# Editing a nanobody against a putative pyridoxamine 5'-phosphate oxidase domain protein

The target is a pyridoxamine 5'-phosphate oxidase putative domain-containing protein from Candidatus Marsarchaeota group 2, or possibly one domain of it. All structures and binding outcomes here are computed, not measured.

Target sequence: MAQKWKYAETFTPPAPVVKAKLCGQSVNLLVDTGFSGGVLIPFWMFERMSLLSYLTPDEYYAVMADTRKIRLYTATGVLTLGSKKHTVNTHSSPYIDKKIVGRDFLKRFLLTLNGPKSQLIVNYPTTNHEAVVSSFRL

Starting nanobody (VHH): EVQLQESGGGLVQAGGSLRLSCAASGSTSGIFASGWYRQAPGKQREVVAVIQKGIPPYYVDSVKGRFTISRDNAKNTVYLQMNSLKPEDTAVYYCNVKVKSRGVYDEWGKGTLVTVSS

Predicted starting complex, target first:
Amino acid sequence: MAQKWKYAETFTPPAPVVKAKLCGQSVNLLVDTGFSGGVLIPFWMFERMSLLSYLTPDEYYAVMADTRKIRLYTATGVLTLGSKKHTVNTHSSPYIDKKIVGRDFLKRFLLTLNGPKSQLIVNYPTTNHEAVVSSFRL
Amino acid sequence: EVQLQESGGGLVQAGGSLRLSCAASGSTSGIFASGWYRQAPGKQREVVAVIQKGIPPYYVDSVKGRFTISRDNAKNTVYLQMNSLKPEDTAVYYCNVKVKSRGVYDEWGKGTLVTVSS
Repeated sequence: MAQKWKYAETFTPPAPVVKAKLCGQSVNLLVDTGFSGGVLIPFWMFERMSLLSYLTPDEYYAVMADTRKIRLYTATGVLTLGSKKHTVNTHSSPYIDKKIVGRDFLKRFLLTLNGPKSQLIVNYPTTNHEAVVSSFRL
Repeated sequence: EVQLQESGGGLVQAGGSLRLSCAASGSTSGIFASGWYRQAPGKQREVVAVIQKGIPPYYVDSVKGRFTISRDNAKNTVYLQMNSLKPEDTAVYYCNVKVKSRGVYDEWGKGTLVTVSS
């Protein structure tokens, strides 16, 4: 089922923001196609969600405003969009004060940035039931 | 399999110092992160410090500037240098490592008691 949101007025100009739950807590995540990871959150949220207990060895980096590249803690998190739960790489470090969603997660969906309507649309790809049935050939 | 052995706990007066060590043995090549946790009586276990290659170490706010986590890769040993100890630091301290094999799993030490007297 598609998810739709008006752009967030907390940005100038208004920006595409995904409204979701991360590890059961409501979050607003700026769509950032320049970020290669999944979900990037401030470190106090990473701590509060106990994500230091779910670290993985995966290497992800953020590029800071001064062009420094910093390696991120990465943990497995769960992002809920509407009624559907998604496993997502969740990142942070002590230098991070951002709430964004990047390409590692966004690549799973059809995204529409409708500028004239200030509307973000997140669609699931078309499910191919016939292709799935063909994969279980007897 | 990874086995962990903590050492260096004990009784110390407030303002004193201790150094905890956690030696890892067995199949250690998959260890990618190490840490120290603590559990005070009647409280939940909390993270104290975490170290992962290429990332600045994490410290819980209550120990920042007093505790230092470090790792000796050649000895497969992680350390916690604890300075300016306070009675509130009294707890059982546990070593933890995260290991990547087919999946990610934790190994825990048995714990070492740190008691800080006032």

Numbering is sequential along each chain and follows no antibody scheme.

The starting design sits mainly on CDR2. Binder Ile55 lies against target Arg71 and Tyr73, which form backbone hydrogen bonds with binder Lys53 and Pro56, respectively. Pro56 also touches target Tyr95. Binder Tyr58 rests among target Phe43, Glu47, Leu52 and Tyr73. In CDR1, Phe32 covers target Leu55, Thr56 and Pro57. In CDR3, Lys98 meets target Ser53 and Leu55, and Lys100 meets target Pro57.

Each mutant carries one binder edit and is compared with the parent sequence, the best design so far. Only improvements are carried forward.

## 1. Ile55→Lys

The Ile55→Lys mutant is predicted to bind far worse. Isoleucine lies against target Arg71 and Tyr73, whereas the lysine mutant cannot be placed reliably. A positive charge beside the arginine is a plausible cause.

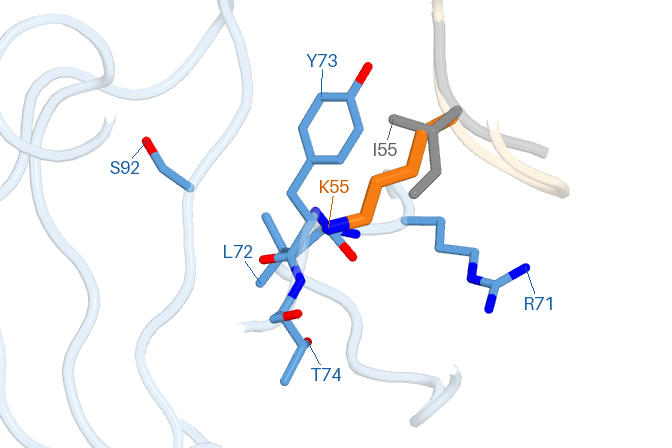
Ile55→Lys laid onto the earlier pose, with the old side chain gray, the new one orange, and target residues including Arg71, Leu72 and Tyr73 blue. Each close-up shows one of several predicted models, with close polar atoms joined by dashes; the text goes by what most predictions agree on, which may be fewer bonds.

## 2. Tyr58→Asn

With Tyr58→Asn, predicted binding is much worse. Asparagine still touches target Phe43 and Tyr73, but loses the packing against Glu47 and Leu52 and the hydrogen bonds to Glu47 and Tyr73. Binder Val50 picks up contact with target Leu52, apparently too little to replace a broad aromatic ring.

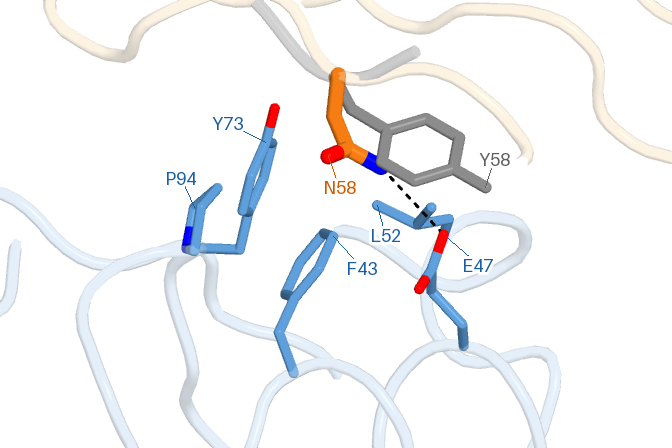
Tyr58→Asn among target Phe43, Glu47, Leu52 and Tyr73.

## 3. Ala33→Leu

Ala33→Leu, in CDR1, is predicted to bind far worse. Alanine only grazes target Leu55, while leucine presses against it. The added contact does not explain the loss, though the extra bulk may disturb how the loop sits.

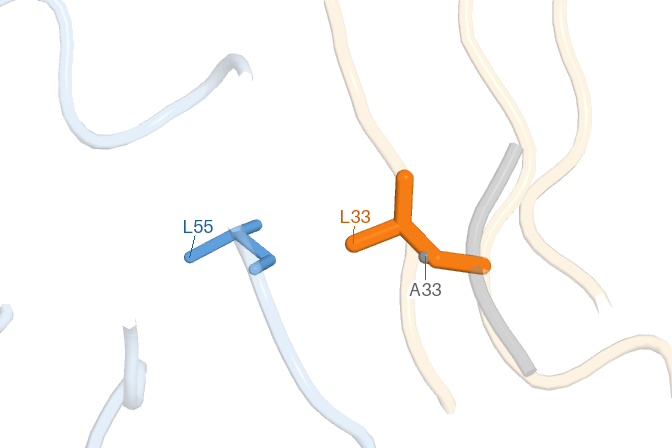
Ala33→Leu beside target Leu55.

## 4. Lys98→Thr

In CDR3, Lys98→Thr makes predicted binding much worse. The long lysine side chain lies along target Ser53 and Leu55, and with threonine no dependable pose emerges. A short, branched residue probably cannot reach this target loop.

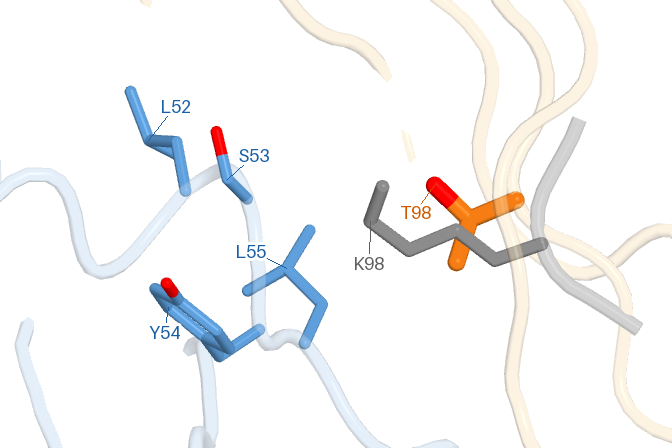
Lys98→Thr near target Leu52, Ser53, Tyr54 and Leu55.

## 5. Ile55→Leu

The Ile55→Leu mutant is predicted to bind better and becomes the parent sequence. Leucine keeps the contacts with target Arg71 and Tyr73 and adds Leu72 between them. It is the same size as isoleucine but branches one carbon farther from the backbone, a shape that seems to suit this stretch.

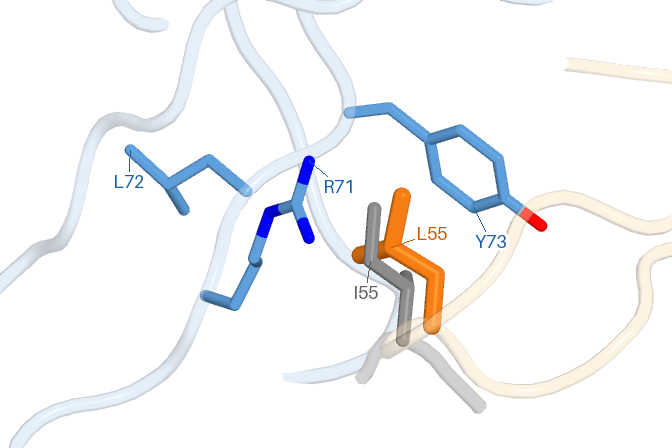
Ile55→Leu against target Arg71, Leu72 and Tyr73.

## 6. Phe32→Tyr

Phe32→Tyr leaves predicted binding about the same, so phenylalanine stays. Either ring covers target Leu55, Thr56 and Pro57, and tyrosine adds a hydrogen bond to the backbone of target Leu55. That bond may only repay the cost of taking the hydroxyl out of water.

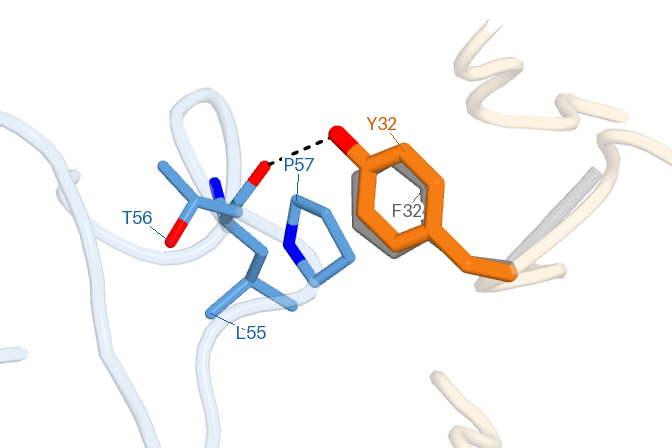
Phe32→Tyr beside target Leu55, Thr56 and Pro57.

## 7. Gln52→Val

With Gln52→Val in CDR2, the nanobody is predicted to bind worse. Glutamine hydrogen-bonds to the backbone of target Thr56. Valine has no polar side-chain group and instead leans on target Tyr73, which appears to be a poor exchange.

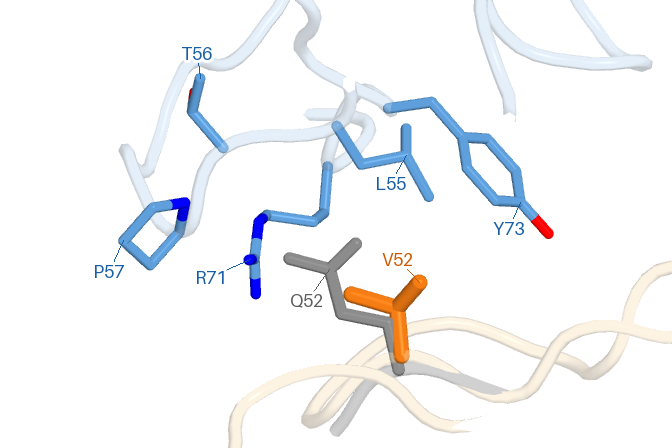
Gln52→Val with nearby target residues, including Thr56 and Tyr73.

## 8. Leu55→Val

Predicted binding is worse for Leu55→Val. Valine touches the same target residues, Arg71, Leu72 and Tyr73, so the contacts alone give no reason. Being a carbon smaller, it may fill the space less snugly.

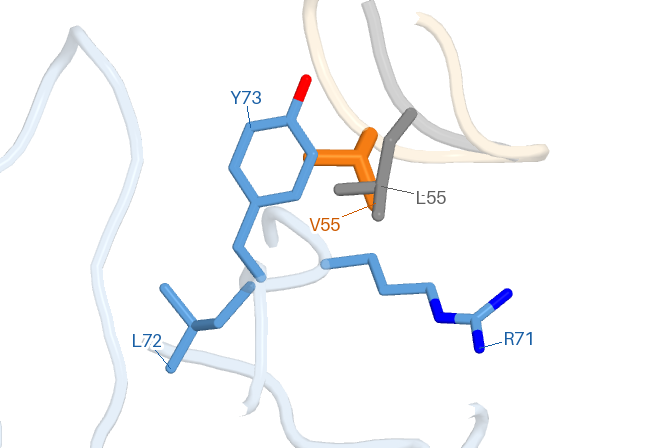
Leu55→Val against target Arg71, Leu72 and Tyr73.

## 9. Gln52→Thr

Gln52→Thr is predicted to bind worse. The bond to the target Thr56 backbone disappears, and threonine only brushes target Leu55 and Tyr73. Binder Tyr58 also loses its backbone hydrogen bond to target Tyr73. Polarity seems insufficient at position 52 without glutamine's reach.

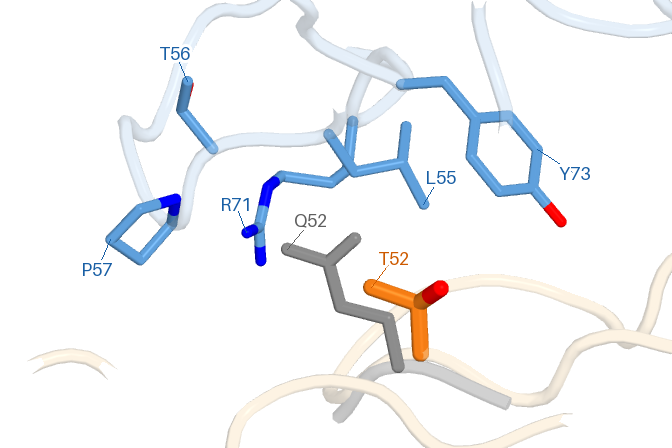
Gln52→Thr near target Leu55, Thr56 and Tyr73.

## 10. Tyr58→Phe

The Tyr58→Phe mutant is predicted to bind about as well as the parent sequence, which keeps tyrosine. Phenylalanine still sits against target Phe43, Glu47 and Leu52, but lacks the hydrogen bond to Glu47 and the backbone bond to Tyr73. Set beside the asparagine mutant, this suggests that the ring matters much more than either bond.

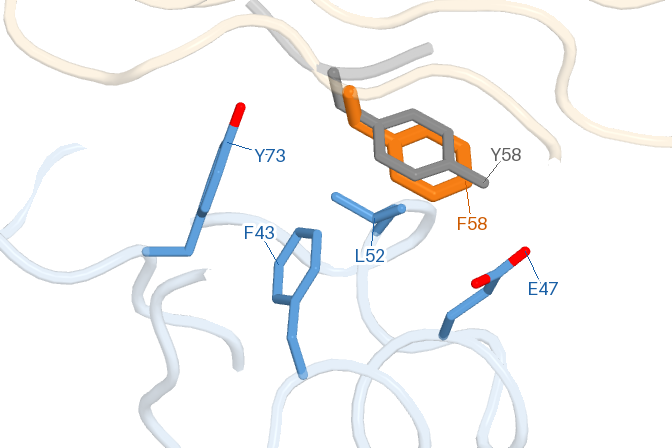
Tyr58→Phe among target Phe43, Glu47, Leu52 and Tyr73.

## 11. Leu55→Tyr

For Leu55→Tyr, predicted binding is far worse. Leucine's fit along target Arg71, Leu72 and Tyr73 gives way to an uncertain placement of the nanobody. The large, rigid ring may not fit there.

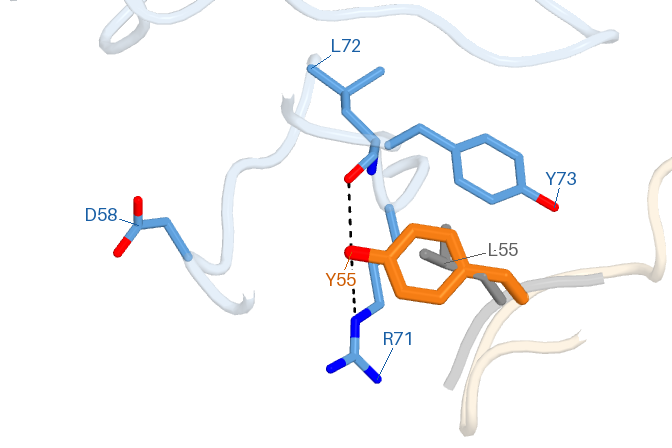
Leu55→Tyr near target Asp58, Arg71, Leu72 and Tyr73.

## 12. Leu55→Asn

Leu55→Asn yields a mutant predicted to bind worse. Asparagine keeps contact with target Arg71 and Tyr73 but loses Leu72. It resembles leucine in outline yet is polar, so nonpolar character probably counts here as well as shape.

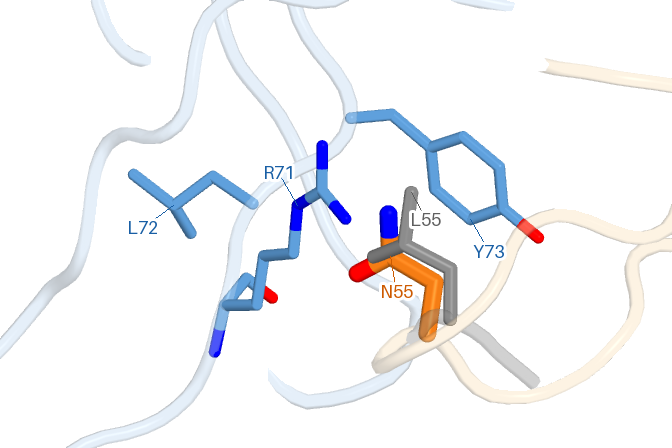
Leu55→Asn beside target Arg71, Leu72 and Tyr73.

## 13. Leu55→Met

With Leu55→Met, the design is predicted to bind worse. Methionine reaches target Arg71, Leu72 and Tyr73 just as leucine does, leaving the difference unexplained by contacts. Its flexible, unbranched chain may cost more to hold in place.

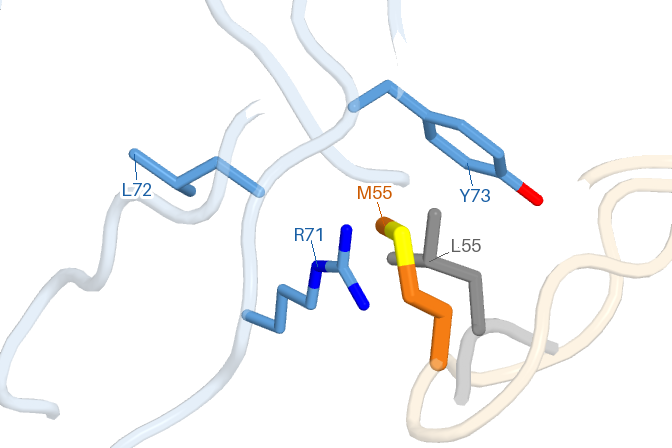
Leu55→Met against target Arg71, Leu72 and Tyr73.

## 14. Gln52→Trp

The Gln52→Trp mutant is predicted to bind much worse. Tryptophan spreads over target Leu55, Thr56, Pro57, Tyr73 and Thr74, but forfeits the hydrogen bond to the Thr56 backbone. All the replacements at position 52 lose that bond, and crowding may explain the larger penalty here.

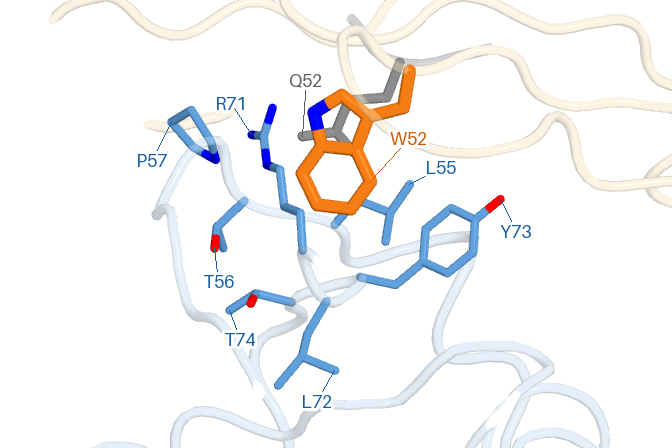
Gln52→Trp among target Leu55, Thr56, Pro57, Tyr73 and Thr74.

## 15. Val50→Ala

Val50→Ala, in CDR2, makes predicted binding worse. Valine lightly touches target Leu55 and Tyr73, and alanine retains only a faint contact with Tyr73. Trimming the side chain may leave a gap at the interface.

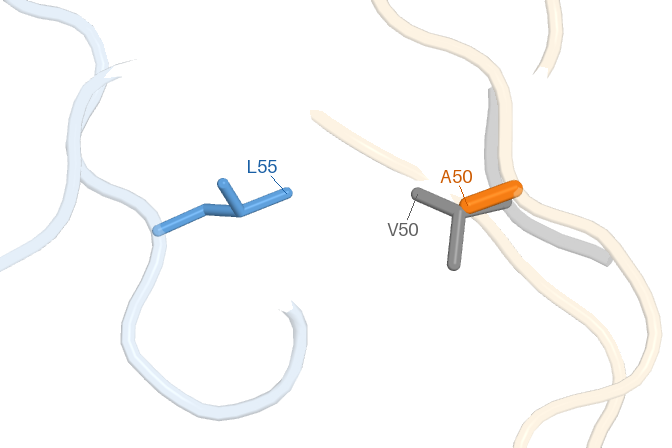
Val50→Ala near target Leu55.

## 16. Phe32→Leu

After Phe32→Leu, the nanobody is predicted to bind far worse. The ring over target Leu55, Thr56 and Pro57 is gone, and no trustworthy pose remains. Since tyrosine is tolerated, this position probably needs a flat aromatic face, a common partner for proline.

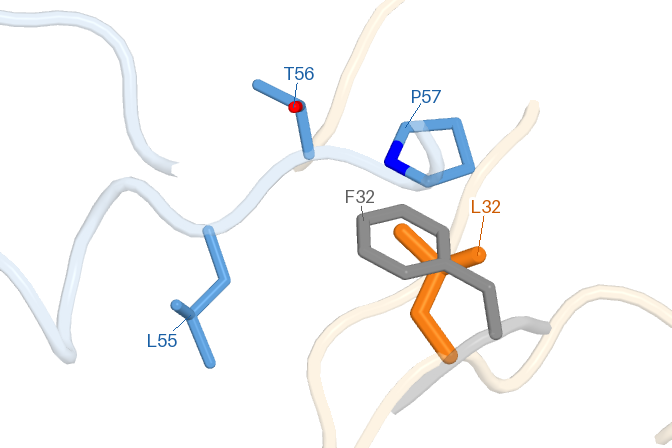
Phe32→Leu beside target Leu55, Thr56 and Pro57.

## 17. Val50→Met

Val50→Met is predicted to bind better, and the edit joins binder Leu55 in the parent sequence. Direct contact stays light, shifting from target Leu55 and Tyr73 to target Leu52 and Leu55. Elsewhere, binder framework residue Tyr37 gains a hydrogen bond to target Ser53, while binder Tyr58 loses its backbone bond to target Tyr73. The longer side chain may help by subtly reseating the nanobody.

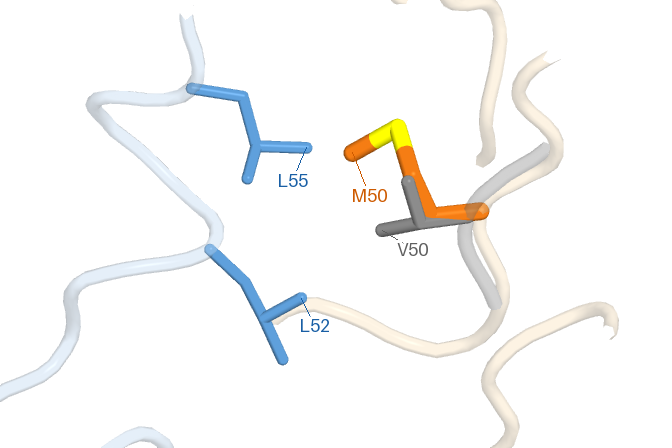
Val50→Met near target Leu52 and Leu55.

## 18. Pro57→Leu

With Pro57→Leu in CDR2, predicted binding is better, and the edit is kept. Both side chains only skim target Tyr73, but neighboring binder Pro56 regains the contact with target Tyr95 seen in the starting design. Removing proline's backbone constraint may let the loop settle more favorably.

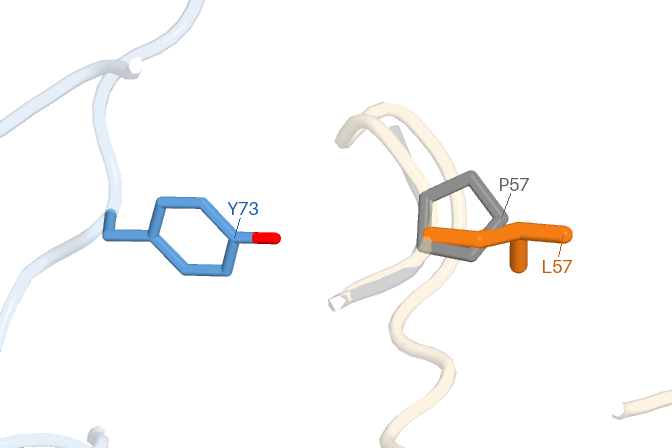
Pro57→Leu beside target Tyr73.

## The final design

The best design combines Val50→Met, Ile55→Leu and Pro57→Leu, all in CDR2. It is predicted to bind far better than the starting design. Its interface is modelled with confidence, with binder Met50 now resting against target Leu55 and binder Pro56 against target Pro94 and Tyr95.

Final sequence: EVQLQESGGGLVQAGGSLRLSCAASGSTSGIFASGWYRQAPGKQREVVAMIQKGLPLYYVDSVKGRFTISRDNAKNTVYLQMNSLKPEDTAVYYCNVKVKSRGVYDEWGKGTLVTVSS

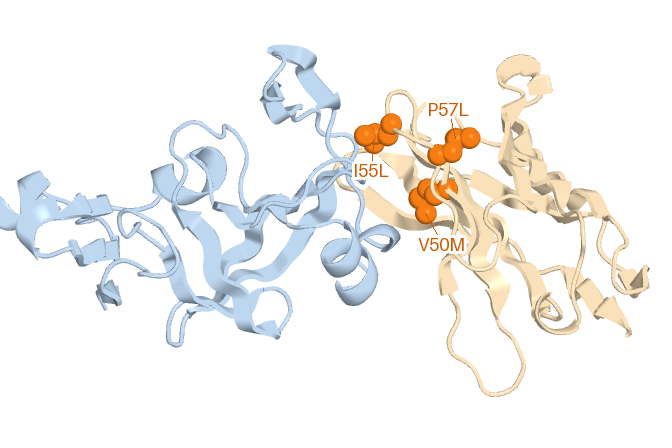
The whole final complex, with the target pale blue, the binder pale orange, and the edited side chains Met50, Leu55 and Leu57 as orange spheres.

## What this target wants from a binder

The predictions favor aromatic rings at binder position 32, over target Leu55 to Pro57, and at position 58, against target Phe43, Glu47 and Leu52. Phenylalanine or tyrosine serves at either site, while the smaller, nonaromatic replacements tried are very costly.

Along target Arg71 to Tyr73, they favor leucine at binder position 55, flanked by the backbone hydrogen bonds of binder Lys53 and Pro56. Isoleucine, valine, methionine and asparagine fare worse there, and lysine and tyrosine far worse. Binder Gln52 is best kept, probably for its bond to the target Thr56 backbone, as is binder Lys98 alongside target Ser53 and Leu55. Methionine at binder position 50 and leucine at 57 are preferred, perhaps for how they position other residues.

The predictions argue against added bulk at binder positions 33 and 52, and against smaller side chains at 50, 52 and 98. Touching more of this target does not by itself improve predicted binding: each side chain appears to need the shape and reach that suit its site.